User: The target is a bacterial CHY-type domain-containing protein.

Target sequence: MTAPDSLDGTDPLLRGVGLDAQTRCAHYATARDVVALRFACCPAYWSCHRCHAELADHPAVPVPAGDFDRPHVLCGVCRTELSVAAYLALEATADPACPACGAPFNPGCAAHAPLYFDVPASGSPAGDVDPATRP

Starting nanobody sequence: QVQLVETGGGLVQAGGSLRLSCATSGFTFSLAAMGWYRQAPGKERELVASIYILGNTKYADSVKGRFTISRDNAKNTISLEMNSLKPDDTAVYYCNIIALPYYVYSNWGQGTQVTVSS

Co-folded model of the target and the binder:
């Protein structure tokens, strides 16, 4: 007799260390840390790059620039998917929020964009953003 | 090409009301978070009201309780009902796309002038 070993609800596969219902993790758990990200290397959404480094059996591969029109960002509040290009544009604003539900996103995530997306390292002389203070 | 046309501005006495309208084209309106912004002379443009795809709204503290944003997906419009107007509300008002789940470039429209006399 087969035992039930999976639920056939087809929510996006979502992984993280200490994951909560709105995709926060043990590394980033503020009220605005509600974004999960899908790398190029695997189908799961990850609550942060450190969760992938701890739990995955392979290195993270950032999303290539040619795929920025595809969904790789998940709002943990309403589960709307965003393209990379849309996410990067909203994170460049002063108060980023989900276009579907308005849940506030963490505005400091732009400092970690190269860990998830194939973007140039900062070429701006205007300032460094310390990666240790942001996801 | 995204187009945004603001109307309904004018001169009004303090305590009065106005209703602004924004006609849009060139994008899938029902998939956009939309906002009203304003810019007073010598100041930066500021977001004063937002309406998201699922209907949630947000307001700047300075207008909360006095302004109401609404959308009509059938007409591809947003509106701003402004009540209890103050001289500090004097500005050019603009609508724009806040965000979509996909990227769209949008320039600013010409805006509509609201002038509140004391």
């Amino acid at each position: 007799m087969t035992a039930p070993d999976s639920l056939d609800g087809t929510d996006p596969l979502l992984r993280g260390v200490g994951l909560d219902a709105q995709t926060r993790c043990a590394h980033y758990a503020t009220a605005r840390d509600v974004v999960a990200l899908r790398f190029a290397c695997c189908p799961a959404y990850w609550s942060c790059h450190r969760c992938h480094a701890e739990l995955a059996d392979h290195p993270a591969v950032p999303v290539p620039a040619g795929d920025f029109d595809r969904p790789h960002v998940l709002c943990g509040v309403c589960r709307t998917e965003l393209s990379v290009a849309a996410y990067l544009a909203l994170e460049a604003t002063a108060d980023p929020a989900c276009p579907a539900c308005g849940a506030p996103f963490n505005p400091g995530c732009a400092a970690h964009a190269p860990l998830y997306f194939d973007v140039p390292a900062s070429g701006s002389p205007a300032g460094d953003v310390d990666p240790a203070t942001r996801p | 090409q995204v187009q945004l046309v603001e109307t309904g501005g004018g001169l009004v006495q303090a305590g009065g009301s106005l209703r602004l309208s924004c006609a849009t084209s060139g994008f899938t309106f029902s998939l956009a978070a939309m906002g009203w912004y304003r810019q007073a002379p010598g100041k930066e443009r500021e977001l004063v009201a937002s309406i998201y795809i699922l209907g949630n709204t947000k307001y700047a503290d300075s207008v909360k309780g006095r302004f109401t944003i609404s959308r009509d997906n059938a007409k591809n419009t947003i509106s701003l009902e402004m009540n209890s107007l103050k001289p500090d509300d004097t500005a050019v008002y603009y609508c724009n796309i806040i965000a979509l789940p996909y990227y769209v470039y949008s320039n600013w429209g010409q805006g509509t002038q609201v002038t509140v006399s004391s």

Every structure and effect on binding discussed here is computed, not measured.

The first candidate is Y52D/L54M, numbering each chain sequentially. In the binder's CDR2, Tyr52 lies against target Ala97, Pro99, Cys101 and Gly102, while Leu54 touches target Ala100 and Cys101, with a backbone hydrogen bond to the former. Is it expected to keep, gain or lose binding?

Expert: It is likely to lose a great deal, and no reliable bound arrangement emerges. Trading an aromatic ring for a short, charged side chain probably strips packing from this target loop, though the methionine may contribute.

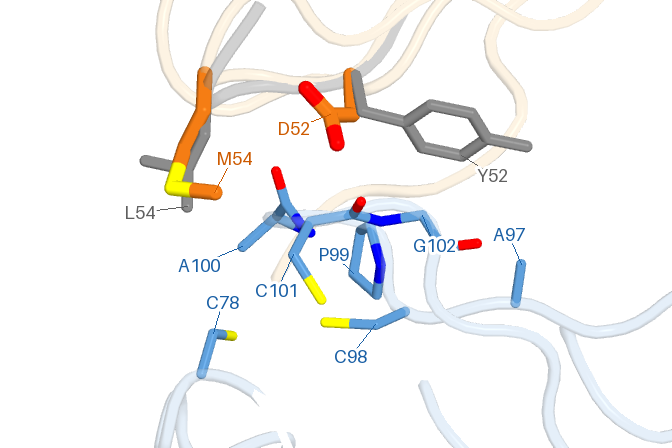
Y52D/L54M overlaid on the earlier pose, with old side chains gray, new ones orange, and target Cys78 and Ala97 through Gly102 blue. Dashes in these pictures mark polar contacts in a single prediction; the description keeps to bonds found in a majority of the models.

User: Binder Pro101, in CDR3, rests on target Pro99 and shares a backbone hydrogen bond with target Ser83; binder Tyr105 has no lasting contact. Is P101G/Y105R likely to strengthen binding?

Expert: No, it probably weakens it severely, and the binder cannot be placed with confidence. Glycine may loosen a loop that proline holds in shape, but its effect cannot be separated from the arginine's.

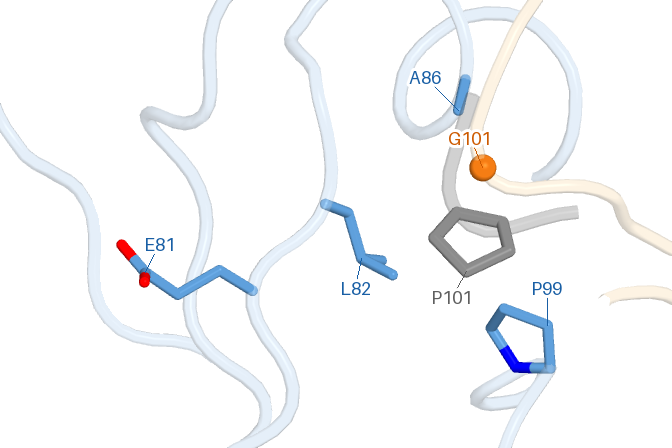
P101G overlaid on the earlier pose, near target Glu81, Leu82 and Pro99.

User: Binder Ala33, in CDR1, touches target Pro99, and binder Leu54 meets target Ala100 and Cys101. Does A33V/L54F do anything to binding at all?

Expert: Yes, it is predicted to weaken it greatly, leaving no dependable pose. Both side chains grow, so either might crowd the target loop.

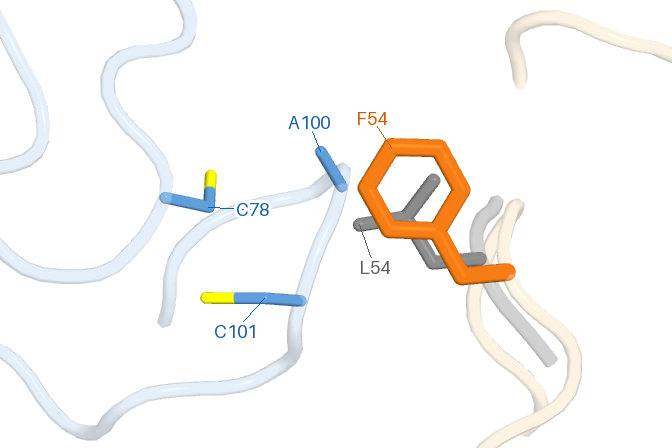
L54F superimposed on the earlier pose, beside target Cys78, Ala100 and Cys101.

User: Assume N56K/P101G is introduced. Binder Asn56 touches target Cys101, and binder Pro101 meets target Ser83 and Pro99. Is binding predicted to drop?

Expert: Yes, it is predicted to drop steeply, with the docking uncertain. A second loss involving this glycine suggests that CDR3 tolerates flexibility poorly, although the lysine could also be responsible.

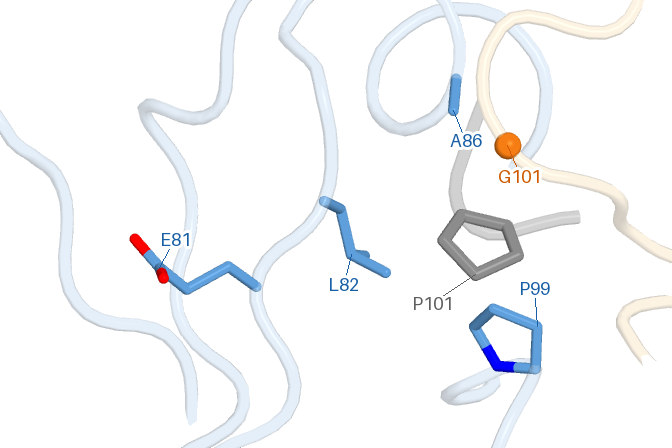
P101G placed on the earlier pose, with target Leu82, Ala86 and Pro99.

User: Y52L/L100W replaces binder Tyr52, which covers the target's Pro99 loop, and binder Leu100, which only grazes target Ala86 and Pro99. Should it keep, gain or lose binding?

Expert: It is likely to lose heavily, and no convincing complex forms. Leucine is hydrophobic but lacks tyrosine's flat face, and tryptophan may be too bulky for its place in CDR3.

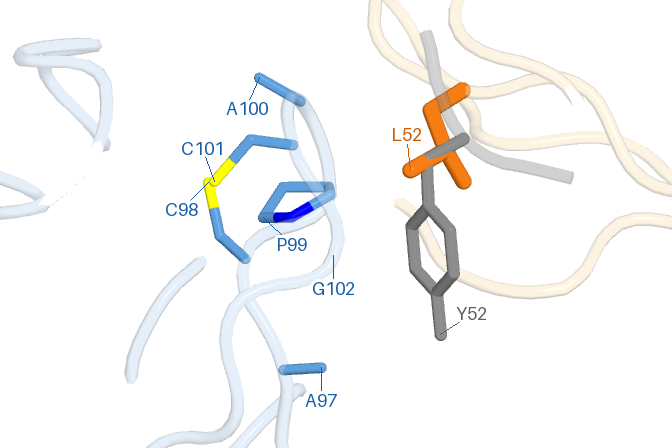
Y52L beside target Ala97 through Gly102.

User: Is L100Y/P101N likely to strengthen binding? Binder Leu100 hardly reaches the target, whereas its neighbor Pro101 engages target Ser83 and Pro99.

Expert: No, it probably weakens it. The new contacts cannot be read reliably, but a larger ring or the loss of proline's constraint could reshape CDR3.

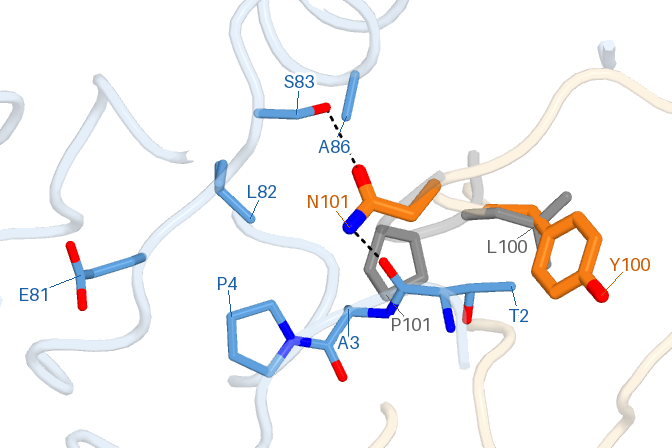
L100Y/P101N with target Thr2 through Pro4 and Glu81 through Ser83.

User: Does Y52D alone, removing the binder ring that lies across target Ala97, Pro99, Cys101 and Gly102, do anything to binding?

Expert: Yes, modelled binding becomes far weaker, again without a trustworthy pose. This substitution is therefore damaging even without L54M. Aspartate probably covers too little of the loop and is costly to shield from water.

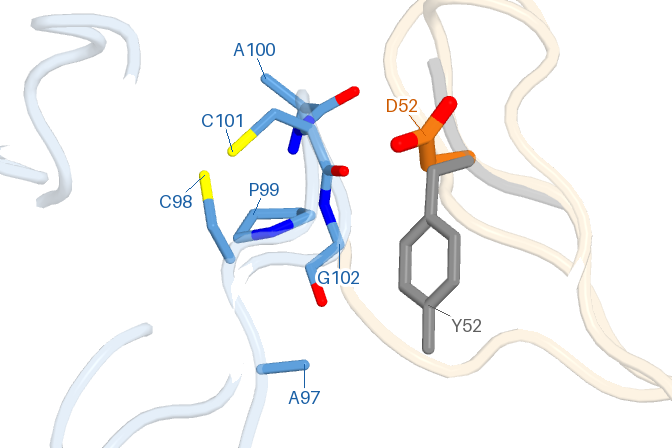
Y52D overlaid on the earlier pose, against target Ala97 through Gly102.

User: Suppose I98V/P101T is introduced. Binder Ile98 has no consistent target contact, while binder Pro101 bonds to target Ser83 and touches target Pro99. Is binding predicted to drop?

Expert: No, it is predicted to rise, and this candidate replaces the starting sequence as the working design. Binder Thr101 keeps both contacts and adds packing against Leu82 on the target's strand, while binder Val98 still has no steady partner. Threonine's branched side chain favors an extended backbone, which may suit pairing with a strand, though the valine could help indirectly.

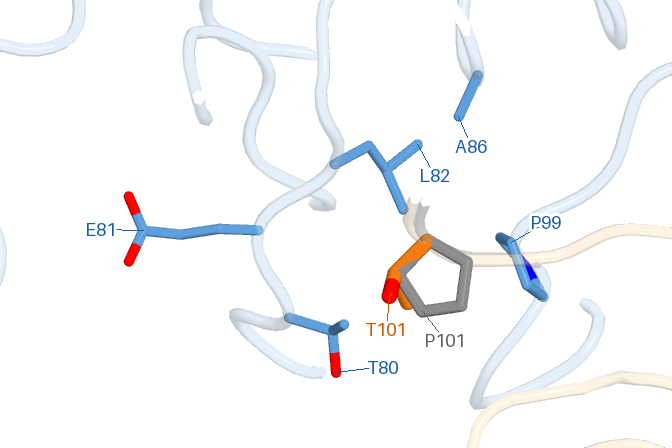
P101T beside target Thr80, Glu81, Leu82 and Pro99.

User: Binder Tyr52 now touches target Cys98, Pro99, Cys101 and Gly102, and binder Leu54 touches target Cys78, Ala100 and Cys101. Is Y52W/L54I expected to keep, gain or lose binding?

Expert: It is likely to lose substantially. Binder Trp52 gains target Ala97 but gives up Cys101, and binder Ile54 keeps its backbone bond but no longer reaches target Cys78. Binder Asn56 adds a hydrogen bond to the backbone of target Cys101. These modest changes do not fully explain the loss, though exact shape may matter.

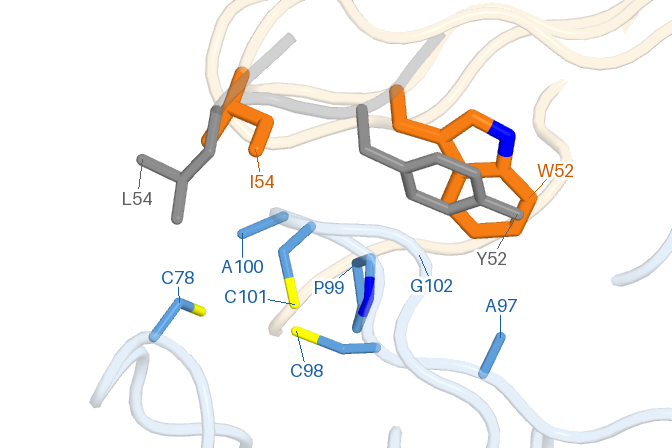
Y52W/L54I with target Cys78 and Ala97 through Gly102.

User: Binder Ala33 and Thr101 both touch target Pro99, and the threonine also engages target Leu82 and Ser83. Is A33T/T101S likely to strengthen binding?

Expert: No, it probably weakens it sharply, and the binder's placement becomes uncertain. Threonine may crowd binder position 33, as valine might, while serine removes a potentially useful methyl group at 101.

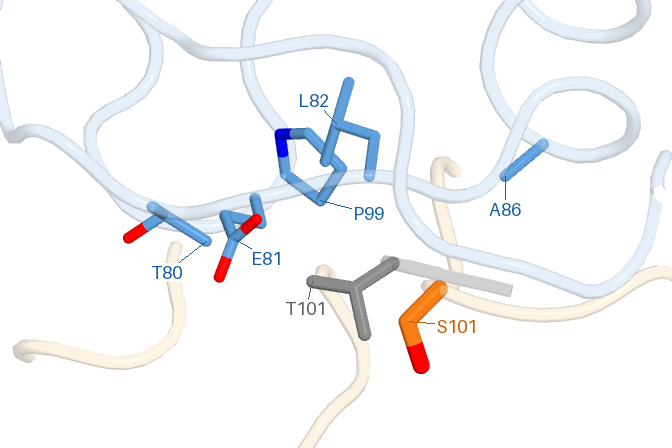
T101S superimposed on the earlier pose, near target Leu82 and Pro99.

User: Binder Tyr103 leans on target Ala85, in a helix, and on target Ala89. Does Y103F affect binding at all?

Expert: Not really, it is predicted to be neutral, so the working design keeps tyrosine. Phenylalanine touches the same alanines, suggesting that the hydroxyl adds little against this nonpolar patch.

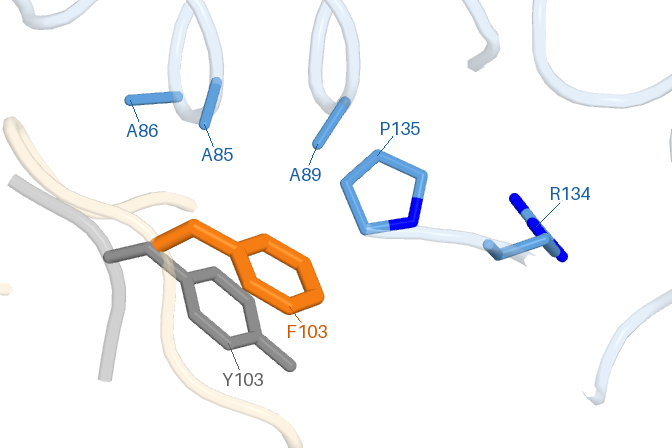
Y103F beside target Ala85, Ala86 and Ala89.

User: Assume A33W/A99W is introduced, replacing binder alanines that each touch target Pro99. Is binding predicted to drop?

Expert: Yes, it is predicted to fall a long way, with no credible docking. Small side chains probably let the target proline come close, and tryptophan at either site could block it.

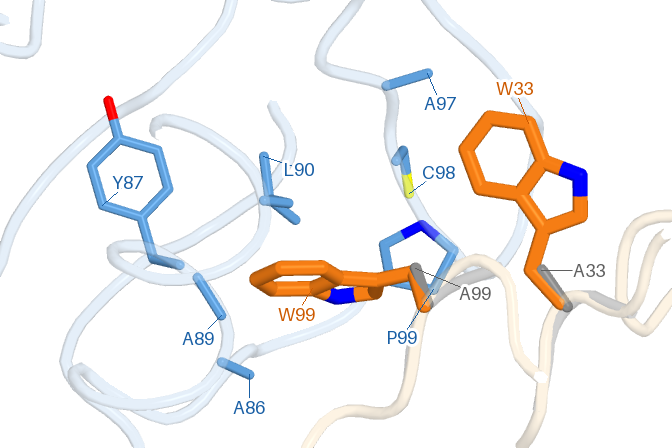
A33W/A99W overlaid on the earlier pose, near target Tyr87, Leu90 and Pro99.

User: Binder Lys58 touches target Gly102 and hydrogen-bonds to its backbone; binder Tyr102 just brushes target Ser83 and Ala86. Would K58R/Y102E keep, gain or lose binding?

Expert: It is likely to lose binding. Binder Arg58 leaves the glycine for a salt bridge with target Asp95, and binder Glu102 skims target Asp69, Ser83 and Ala86. The salt bridge may not repay the lost backbone bond, or the glutamate may be repelled by target Asp69.

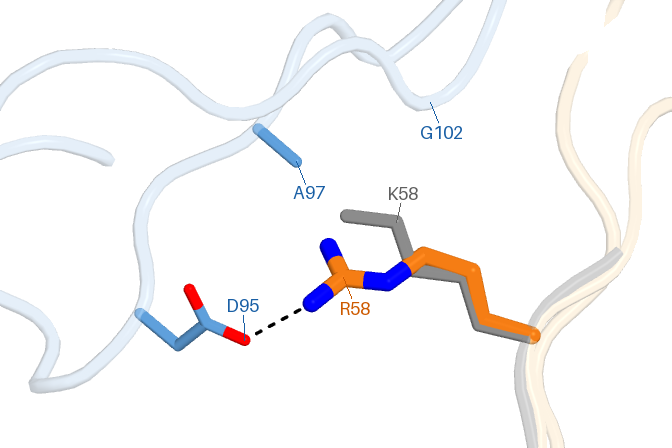
K58R with target Asp95, Ala97 and Gly102, the old binder overlaid on the new pose.

User: Binder Ala33 sits against target Pro99, and binder Tyr103 against target Ala85 and Ala89. Is A33D/Y103M likely to strengthen binding?

Expert: No, it probably weakens it drastically, and no pose is well supported. Aspartate would press a charge against a nonpolar proline, while methionine gives up the aromatic ring; either could contribute.

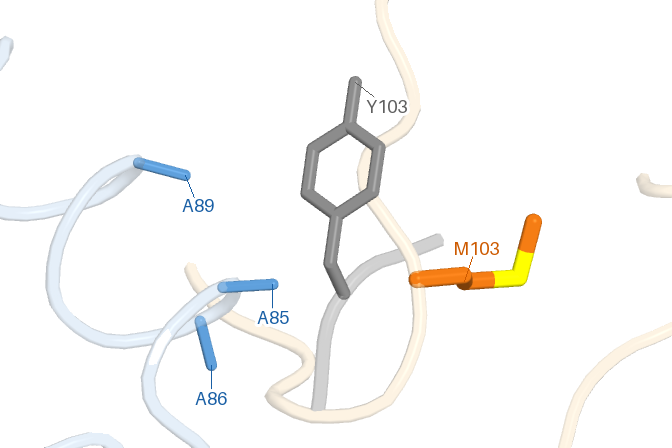
Y103M placed on the earlier pose, beside target Ala85, Ala86 and Ala89.

User: Binder Leu100 makes only glancing contact with target Ala86 and Pro99. Does L100I do anything to binding?

Expert: Yes, it is predicted to strengthen it, and it joins the working design. Isoleucine touches the same residues just as lightly, and binder Tyr103 loses target Ala89, so the contacts do not explain the gain. Branching nearer the backbone might steady CDR3.

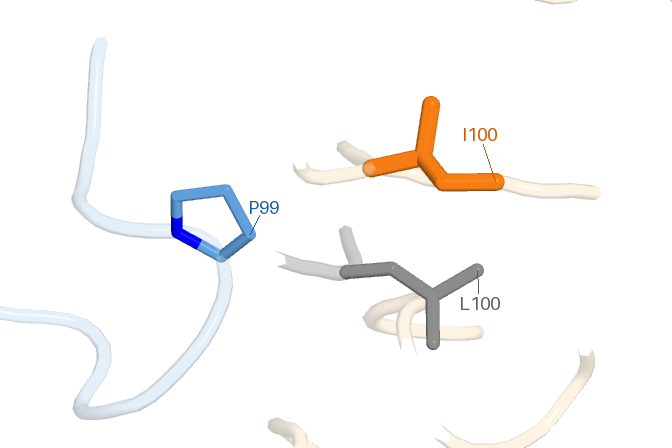
L100I near target Pro99.

User: Suppose Y52Q/L54W is introduced. Binder Tyr52 covers target Cys98, Pro99, Cys101 and Gly102, and binder Leu54 meets target Cys78, Ala100 and Cys101. Is binding predicted to drop?

Expert: Yes, a large drop is predicted, with no clear bound arrangement. Glutamine probably cannot reproduce the ring's packing, and tryptophan may not fit beside the target cysteines.

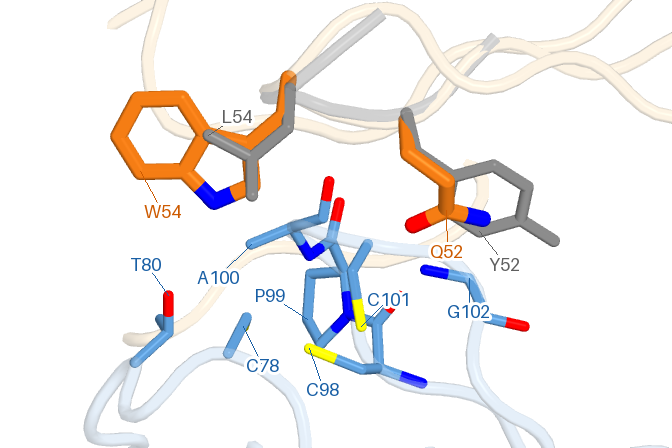
Y52Q/L54W overlaid on the earlier pose, with target Cys78 and Cys98 through Gly102.

User: Binder Ile53 contacts target Pro99 and Ala100 through both packing and backbone hydrogen bonds, and binder Asn56 touches target Cys101. Is I53M/N56R expected to keep, gain or lose binding?

Expert: It is likely to gain, and both substitutions enter the working design. Binder Met53 preserves isoleucine's contacts, while binder Arg56 reaches target Gly102 and hydrogen-bonds to its backbone. The pose shifts, and binder Thr101 loses target Leu82. Arginine's long reach may suit the accessible backbone of a glycine, but methionine's flexibility could also help.

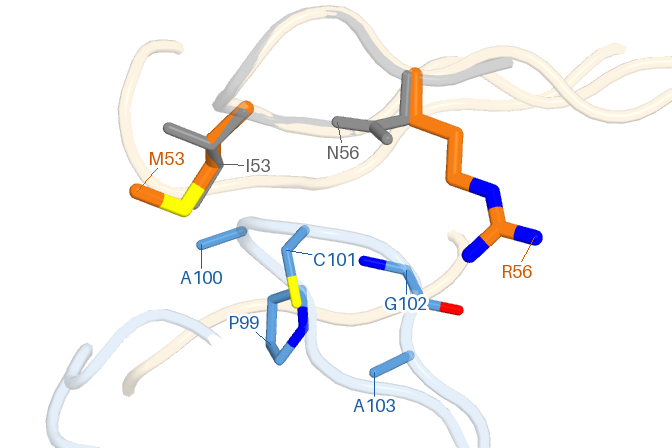
I53M/N56R beside target Pro99 through Ala103.

User: Binder Thr101 still touches target Pro99 and shares a backbone bond with target Ser83. Is T101N likely to strengthen binding?

Expert: No, it probably weakens it greatly, so threonine stays. Asparagine exchanges those contacts for packing against target Leu82 and a hydrogen bond to the backbone of target Glu81, and binder Arg56 loses its packing against target Gly102. This suggests that target Ser83 and Pro99 are the more valuable partners.

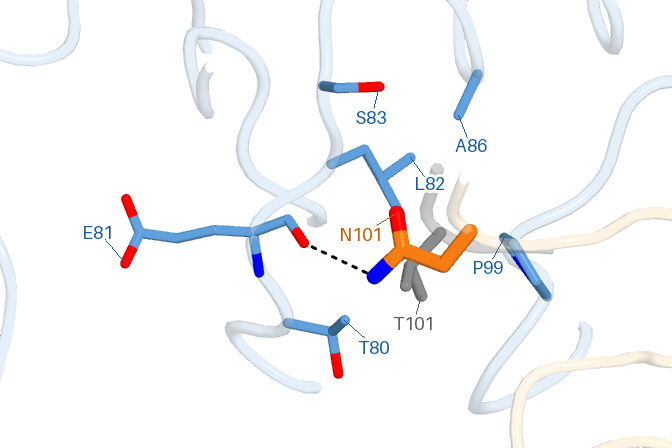
T101N with target Thr80 through Ser83 and Pro99.

User: Which design is best overall, and what does this target want from a binder?

Expert: The best carries I53M/N56R/I98V/L100I/P101T and is predicted to bind far better than the start, with a confidently modelled interface.

Final sequence: QVQLVETGGGLVQAGGSLRLSCATSGFTFSLAAMGWYRQAPGKERELVASIYMLGRTKYADSVKGRFTISRDNAKNTISLEMNSLKPDDTAVYYCNIVAITYYVYSNWGQGTQVTVSS

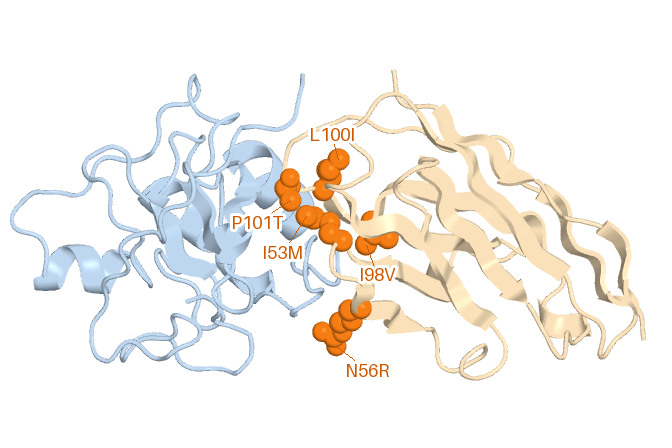
The final complex, with the target pale blue, the binder pale orange and side chains that differ from the start as orange spheres.

The predictions favor a close fit around the target loop from Ala97 to Gly102. Binder Tyr52 lays its ring across that loop, while the small binder residues Ala33 and Ala99 meet target Pro99. Binder Met53 and Leu54 combine hydrophobic packing with backbone hydrogen bonds, and the long donors at binder Arg56 and Lys58 reach the backbone of target Gly102.

In the binder's CDR3, they favor the branched Ile100 and Thr101, with the latter's backbone bonded to target Ser83. Tyrosine or phenylalanine suits binder position 103, against target Ala85. Binder Leu31 and Tyr102 also touch the target's N-terminus, though the value of those contacts is untested.

The predictions argue against aspartate at binder position 52 and asparagine at 101, each damaging alone. They also discourage other replacements of binder Tyr52 or Leu54, larger residues at 33 or 99, aromatics at 100, glycine or serine at 101, and K58R/Y102E, although that evidence comes only from paired substitutions.